Designing an antibody Fv against an ankyrin repeat protein

The target is an ankyrin repeat domain-containing protein from Peronosporaceae, and the sequence used may be one domain of it.

Target sequence: MKKGDVSWRSKQRAFLDAAADGNLAAVDTWLEGRDDGKGDVNATMGEGWTALQYAVAHARLAIVQRLLQESAIDLNATTM

Starting antibody Fv: VH: QVQLVQSGAEVKKPGSSVKVSCKASGGNISKYIMSWVRQAPGQGLEWMGGILPVIGTANYAQKFQGRVTITADESSAYMELSSLRSEDTAVYYCATSQYPYVDVYFSYWGQGTLVTVSS VL: DIQMTQSPSTLSASVGDRVTITCRASQNIDDSLAWYQQKPGKAPNLLIYKASTLHTGVPSRFSGSGSGTEFTLTISSLQPDDLATYYCQQGDQGSTFGQGTKVEVK

Backbone model:
């Protein structure tokens, strides 16, 4: 996945929205990747919130559990 | 829908701190980012940072990192700016979109709080 | 940081004129672009988000276009109520506003 690619930014935005909305399929699509590569589990856009922070804020337990499977996950975002 | 009402104008000396409050009514702010934007007299708009109140985590623009603290409770957000200089004279706004979560744009604004920093 | 450059800084127009304001981002922001109107002594009002989506209650004479790095706000027929300062704002990385465009009566 290439930074600066319009498709890549749109997928990153979709990933973060999916974490807030509880859309596990979309989260999996980002993390598993396709022909254009795997997404960053710690990706941020806008004011700088991660998928994990959105998932915790909206009580998306399945998303939280899925994100915690990623070895690269930044756990400092969850010190609530 | 949501209305944001801010605390009143303040006059401050250089080196002091100011804390501006923003009370939300007509909606629940806890799941949505509450942001702070300032505007110096005759100047444009400058984003300072925001908070996601339900988890209590704040993010700041690099320019303000170390001087600004943004906090929130159930119905209000607060912005504290320390080590004030004359260049910090501005109208300070709280703002939020309520949705979507990621794209930053502001459909709801407080009325603004003038902070004047003079020696 | 993403720089947002508006042009022109000041625009003189007559009631009924078609007004065009441009905004250029220093890097690709897709459609993460909003437009605001601000009158003296008041908070900004959202006009357009996601480059081209008209905010609820905004008159249809306002329109937005563009993606990537170049964006345009158009007022098809300027009304007296439209005399204000207009700002673009990127929301892709933090938030950065353009310097503003003041629309004045010619």
């Amino acid at each position: 996945m290439k930074k600066g690619d319009v498709s890549w930014r749109s997928k990153q935005r979709a990933f973060l929205d999916a974490a807030a909305d509880g859309n596990l399929a979309a989260v999996d699509t980002w993390l598993e990747g396709r022909d254009d590569g795997k997404g960053d589990v710690n990706a941020t856009m806008g004011e700088g919130w991660t998928a994990l922070q959105y998932a915790v804020a909206h009580a998306r337990l399945a998303i939280v559990q899925r994100l915690l499977q990623e070895s690269a996950i930044d756990l400092n975002a969850t010190t609530m | 829908q949501v209305q944001l009402v801010q605390s009143g104008a303040e006059v401050k000396k250089p080196g002091s701190s100011v804390k501006v409050s923003c009370k939300a009514s007509g909606g629940n702010i806890s799941k949505y980012i509450m942001s702070w934007v300032r505007q110096a007299p005759g100047q444009g708009l400058e984003w300072m940072g925001g908070i996601l109140p339900v988890i209590g985590t704040a993010n700041y623009a690099q320019k303000f990192q170390g001087r600004v603290t943004i906090t929130a409770d159930e119905s209000s957000a607060y912005m504290e700016l320390s080590s004030l200089r004359s260049e910090d004279t501005a109208v300070y706004y709280c703002a939020t979109s309520q949705y979507p979560y990621v794209d930053v744009y502001f459909s709801y604004w407080g009325q603004g709080t003038l902070v004047t920093v003079s020696s | 940081d993403i720089q947002m450059t508006q042009s022109p800084s000041t625009l003189s127009a007559s009631v009924g004129d078609r007004v065009t304001i441009t905004c250029r981002a220093s890097q690709n922001i897709d459609d993460s672009l909003a437009w605001y109107q601000q009158k003296p002594g008041k908070a900004p009002n959202l006009l357009i988000y996601k480059a081209s989506t008209l905010h609820t209650g905004v008159p249809s004479r306002f329109s937005g276009s563009g993606s990537g790095t170049e964006f345009t706000l158009t007022i098809s027929s300027l009304q007296p109520d439209d005399l204000a300062t207009y700002y673009c704002q990127q929301g892709d990385q933090g938030s950065t506003f353009g310097q503003g465009t003041k629309v004045e009566v010619k």

The site on the target includes a helix running from basic R9 and R13 to acidic D17 and D21, a loop from M45 to W49, and a helix carrying Q53, Y54, A57 and H58. Binder residues are marked VH or VL, and numbering is sequential along each chain. All structures and binding changes here come from a computational model assessing predicted interfaces, and none is measured. Each variant is made from, and compared with, the best design so far, called the reference.

1. What effect does VH A58V have on affinity for the target? Result: Predicted affinity decreases. In CDR-H2, the alanine only grazes target W49, and valine adds faint contact with target T78 and M80. Neighboring VH N59 loses its hydrogen bond to the target G48 backbone, and VH K31 leaves target H58, so the branched side chain may disturb the loop's fit.

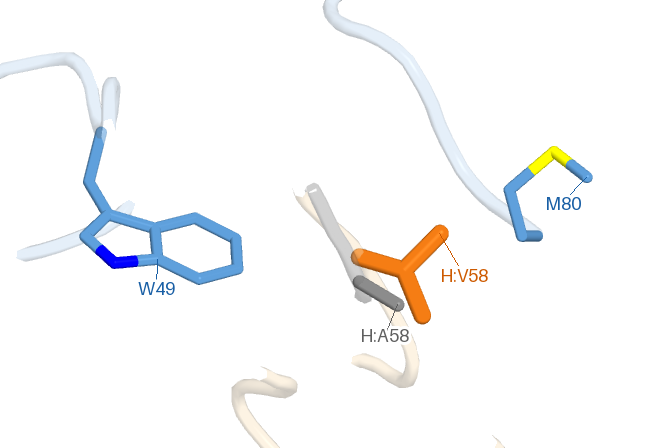
VH A58V near target W49 and M80, with the old side chain gray, the new one orange and target residues blue. Only one of the repeated predictions is pictured each time, with dashes for its possible hydrogen bonds; a bond that most other predictions lack is treated as absent in the text.

2. How does VL N28M + D30E change affinity? Result: The model suggests it is about unchanged. In CDR-L1, methionine rests against target V6, which asparagine only brushes. Glutamate keeps the salt bridge to target R13, trades packing on target R9 for V6 and S10, and hydrogen-bonds to that serine. The exchange appears roughly even, and the reference stays.

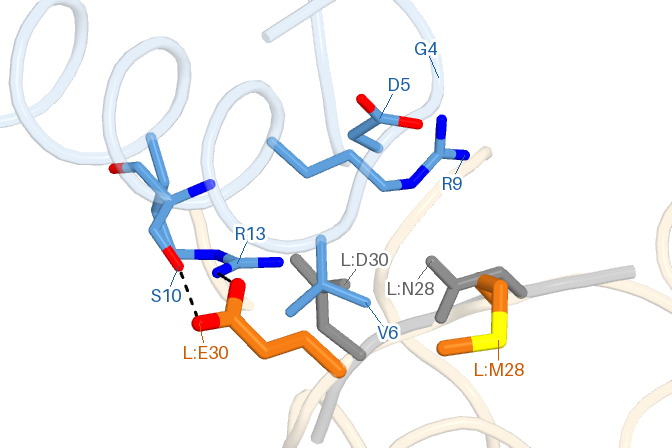
VL N28M + D30E with target V6, R9, S10 and R13.

3. Is the VH L52P variant at least as good as the reference? Result: No, it is predicted to fall far short. The CDR-H2 leucine lies against target W49 and A57, while the proline variant cannot be placed reliably on the target. Proline probably removes useful hydrophobic contact and may distort the backbone.

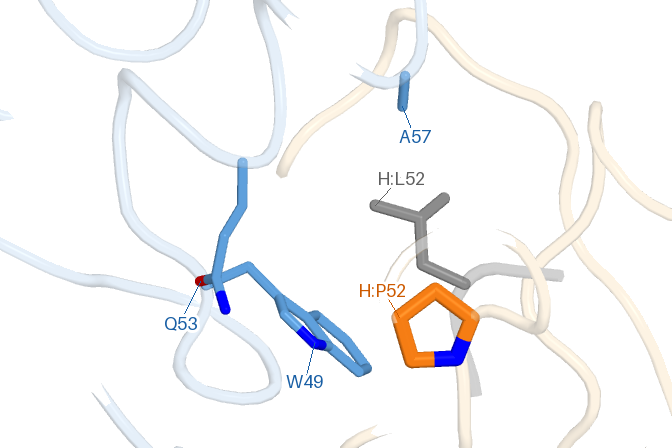
VH L52P with target W49, Q53 and A57.

4. What does VH Y101R do to affinity? Result: Computed affinity increases. The CDR-H3 tyrosine touches target A20 and H58, and its backbone hydrogen-bonds to target Y54. Arginine instead forms salt bridges with target D17 and D21. Matching this acidic patch seems to outweigh the losses, which include VH K31 against target H58 and VL D30 against target R9. The variant becomes the reference.

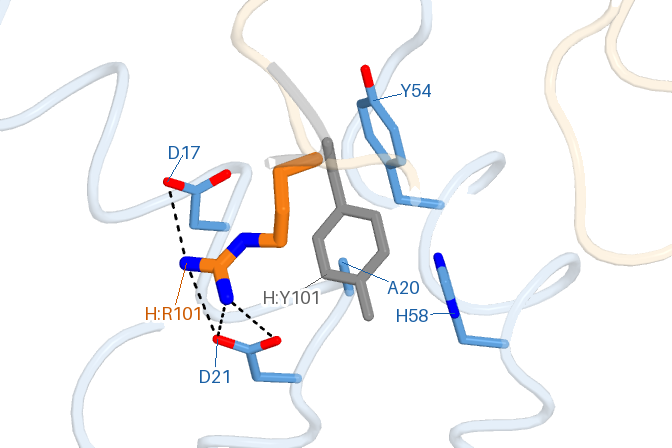
VH Y101R with target D17, A20, D21, Y54 and H58.

5. How does VL D92Q change affinity? Result: It is expected to lower it. The CDR-L3 aspartate forms salt bridges with target R9 and R13. Glutamine keeps the backbone hydrogen bond to target G46 and touches target M45, but gives up those bridges. VL D31 and S32 pick up target R13, apparently without making up for the missing charge.

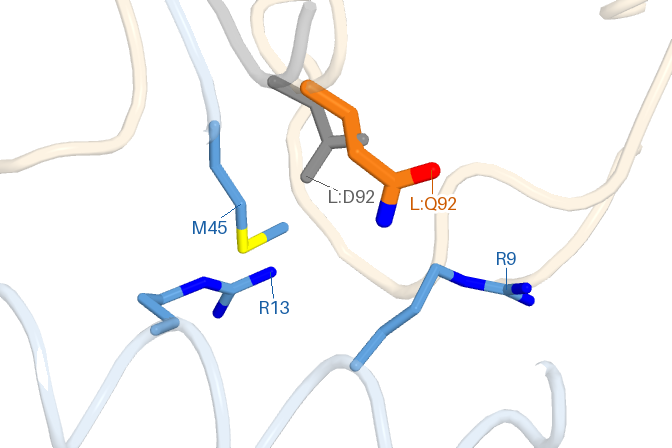
VL D92Q with target R9, R13 and M45.

6. Does VH N59W clear the bar set by the reference? Result: No, its predicted binding is far worse. This CDR-H2 asparagine hydrogen-bonds to the backbone of target E47 and G48 and sits against target W49. With tryptophan, the model finds no convincing binding arrangement. The large ring probably cannot reproduce that close polar fit.

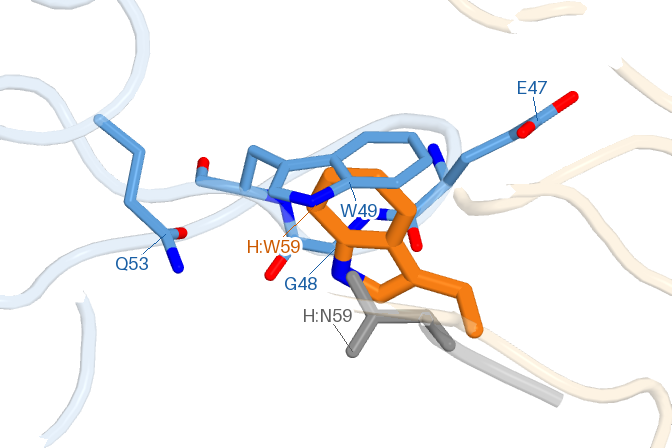
VH N59W, laid onto the earlier design's pose, with target E47, G48, W49 and Q53.

7. What effect does VH N59Y + V104H have on affinity? Result: Modelled affinity decreases sharply. Tyrosine lies along target E47, G48 and W49 without asparagine's hydrogen bonds. In CDR-H3, histidine meets target W49, whereas valine covers target G46 and E47. VH S35 and W47 also lose their hydrogen bonds to target E47. The disrupted polar network is a likely cause, though neither mutation is tested alone.

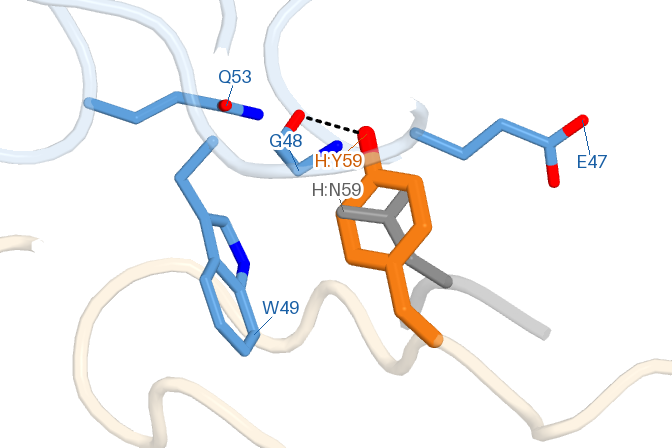
VH N59Y with target E47, G48, W49 and Q53.

8. How does VL I29M + G94L change affinity? Result: It probably lowers it, according to the model. Either residue at VL 29, in CDR-L1, only skims target R13. In CDR-L3, leucine keeps glycine's backbone hydrogen bond to target G46 and adds contact with target E47, while VH V104 loses touch with target G46. Crowding at this loop is plausible, but the mutations' effects cannot be separated.

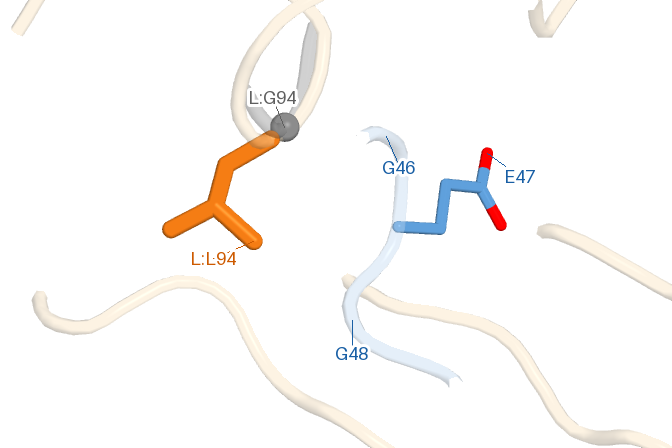
VL G94L with target G46, E47 and G48.

9. Is the VH P100F variant at least as good as the reference? Result: Yes, it roughly matches it in predicted affinity. The CDR-H3 proline hardly reaches target H58, whereas phenylalanine contacts target A20, Y54 and H58. Elsewhere, VL S32 gains a hydrogen bond to target R13, but VL K50 brings a like charge near that arginine, possibly offsetting the gains. The mutation is not carried forward.

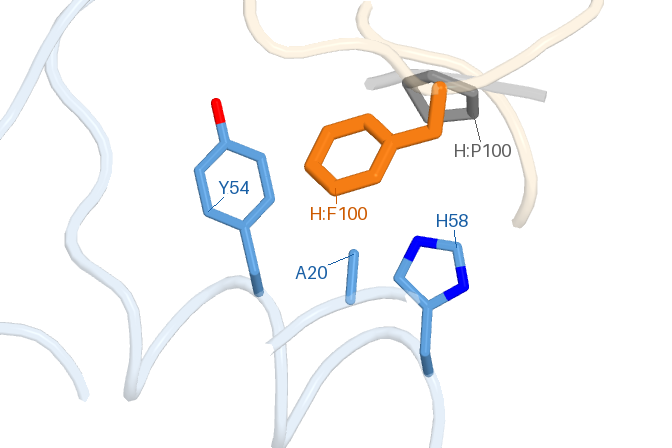
VH P100F with target A20, Y54 and H58.

10. What does VH R101H do to affinity? Result: Predicted affinity decreases. Arginine's salt bridges to target D17 and D21 give way to marginal contact with target D17 and Y54. Histidine is shorter and mostly uncharged at neutral pH, which suggests that this position benefits from reach and positive charge.

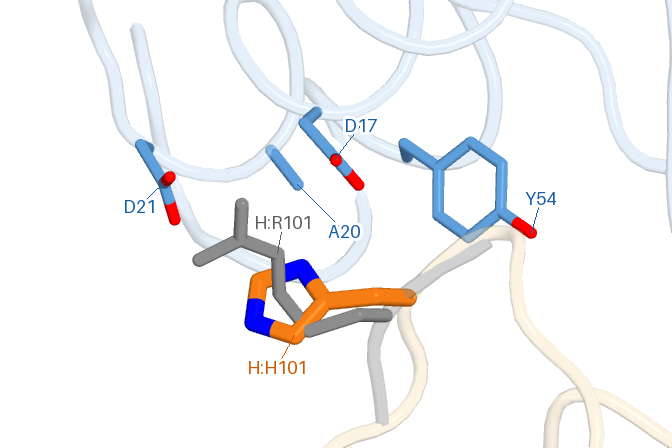
VH R101H with target D17, A20, D21 and Y54.

11. How does VH V54T change affinity? Result: It is predicted to leave it much the same. Valine and threonine have similar shapes, and each rests on target A57 from CDR-H2. The hydroxyl seems tolerated without adding anything, and the reference keeps valine.

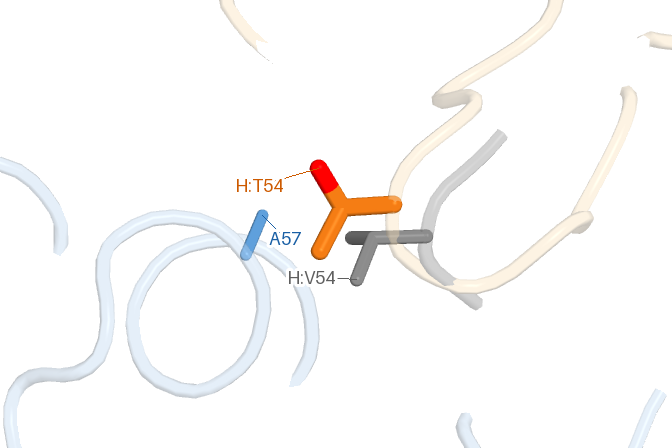
VH V54T with target A57.

12. Does VH S97R clear the bar set by the reference? Result: Yes, and it is predicted to surpass it. Serine, at the base of CDR-H3, makes no consistent contact with the target. Arginine forms a salt bridge with target E47, which VH S35 and W47 already hold by hydrogen bonds. Pairing that charge probably outweighs VH V102 leaving target Y54 and VL K50 approaching the like-charged target R13. This is the new reference.

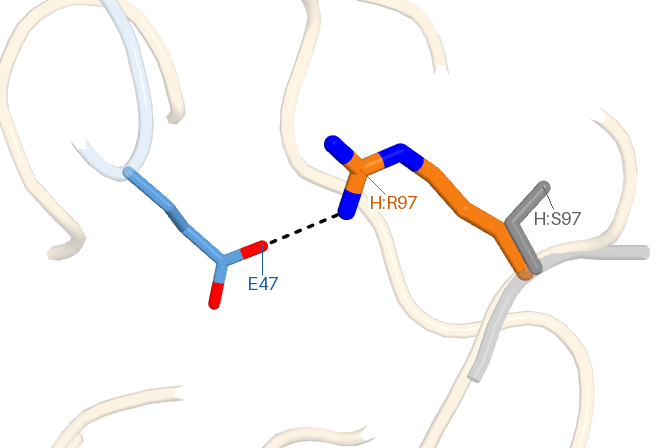
VH S97R with target E47.

13. What effect does VH P100L + R101K have on affinity? Result: Computed affinity increases. In the current reference, proline touches target H58 and hydrogen-bonds to it through the backbone. Leucine preserves this and extends to target Y54 and A57. Lysine keeps the salt bridge to target D21 and still touches target D17, though without bridging it. VH V102 gains contact with target D17, and VL D30 gains target S7 and R9 while losing its packing on target R13. Fuller hydrophobic contact may help, but neither mutation can be credited alone. Both are carried forward.

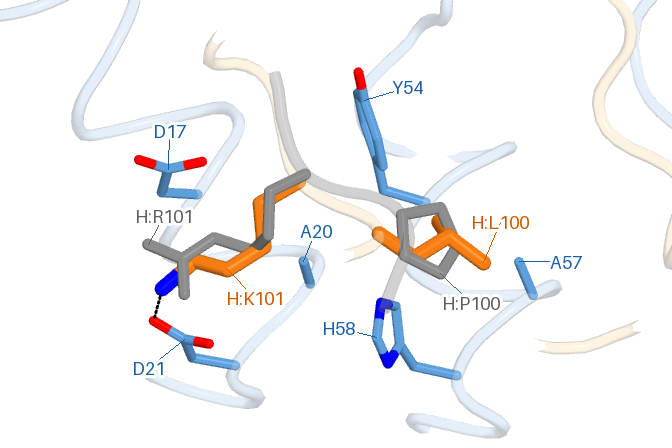
VH P100L + R101K with target D17, D21, Y54, A57 and H58.

14. How does VH S35T + G50L change affinity? Result: It is expected to lower it greatly. In CDR-H1, threonine loses serine's hydrogen bond to target E47. In CDR-H2, leucine presses on target E47 and W49, which glycine scarcely touches, and framework VH W47 loses its hold on target E47. The added bulk of the pair probably displaces the glutamate from its polar partners.

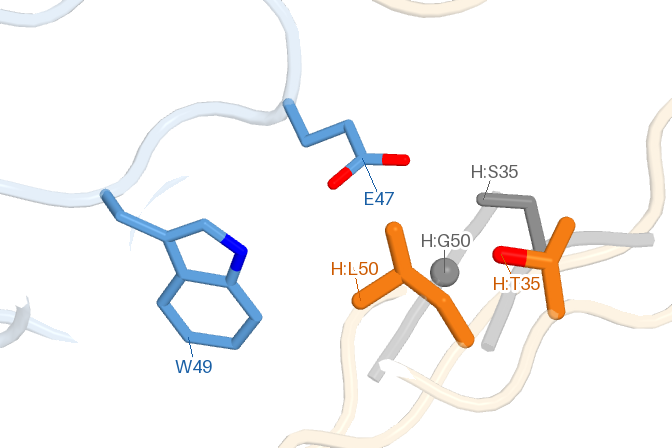
VH S35T + G50L with target E47 and W49.

15. Is the VH I51K variant at least as good as the reference? Result: No, it falls short in the model. Both side chains at this CDR-H2 position only graze target W49, so direct contacts do not explain the drop. The effect may be indirect: VH L52 and V102 gain target Y54, but VH L100 leaves target A57, and VL N28 and D30 lose hydrogen bonds to target R9 and S7, respectively.

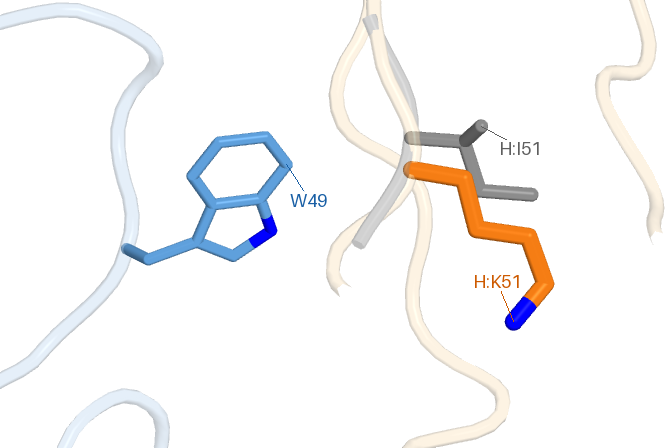
VH I51K with target W49.

16. What does VH L100D do to affinity? Result: Predicted affinity decreases. Leucine's packing against target Y54, A57 and H58 and its backbone hydrogen bond are replaced by glancing contact with target D17, D21 and H58. VH K101 also stops packing against target D17. Aspartate probably suits neither the hydrophobic surface nor the nearby acids, and new contacts such as VH Y99 on target H58 do not compensate.

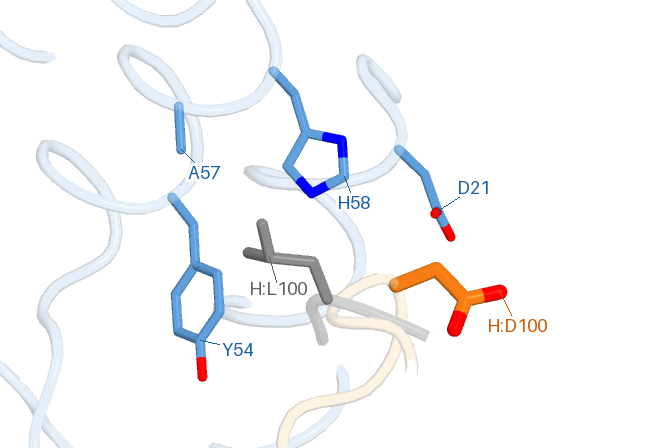
VH L100D with target D21, Y54, A57 and H58.

The best design overall is variant 13, which carries VH S97R + P100L + R101K. It is predicted to bind far better than the starting design, and its interface is modelled with confidence.

Final sequence: VH: QVQLVQSGAEVKKPGSSVKVSCKASGGNISKYIMSWVRQAPGQGLEWMGGILPVIGTANYAQKFQGRVTITADESSAYMELSSLRSEDTAVYYCATRQYLKVDVYFSYWGQGTLVTVSS VL: DIQMTQSPSTLSASVGDRVTITCRASQNIDDSLAWYQQKPGKAPNLLIYKASTLHTGVPSRFSGSGSGTEFTLTISSLQPDDLATYYCQQGDQGSTFGQGTKVEVK

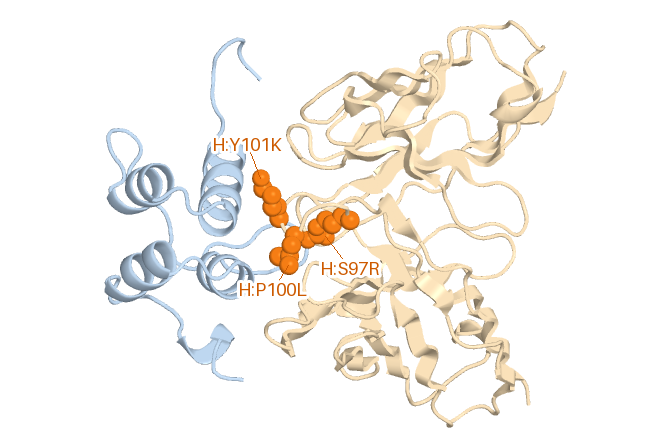
The whole final complex, with the target pale blue, the binder pale orange and the side chains of VH S97R + P100L + R101K as orange spheres.

The predictions favor a close polar fit around target E47 and its loop, with hydrogen bonds from VH S35, W47 and N59 and a salt bridge from VH R97. They also favor matching the charges along the target helix: a long, positive side chain at VH 101 near target D17 and D21, and acidic ones at VL 30 and 92 near target R9 and R13. Hydrophobic contact comes from leucine at VH 52, against target W49 and A57, and from leucine at VH 100, against target Y54, A57 and H58, although the latter's gain is seen only together with VH K101.

The predictions disfavor proline at VH 52, large aromatic residues at VH 59, aspartate at VH 100, histidine at VH 101 and loss of the charge at VL 92. Valine at VH 58 and lysine at VH 51 also fare worse despite hardly meeting the target. Around target E47, they argue against extra bulk that adds contact at the expense of hydrogen bonds.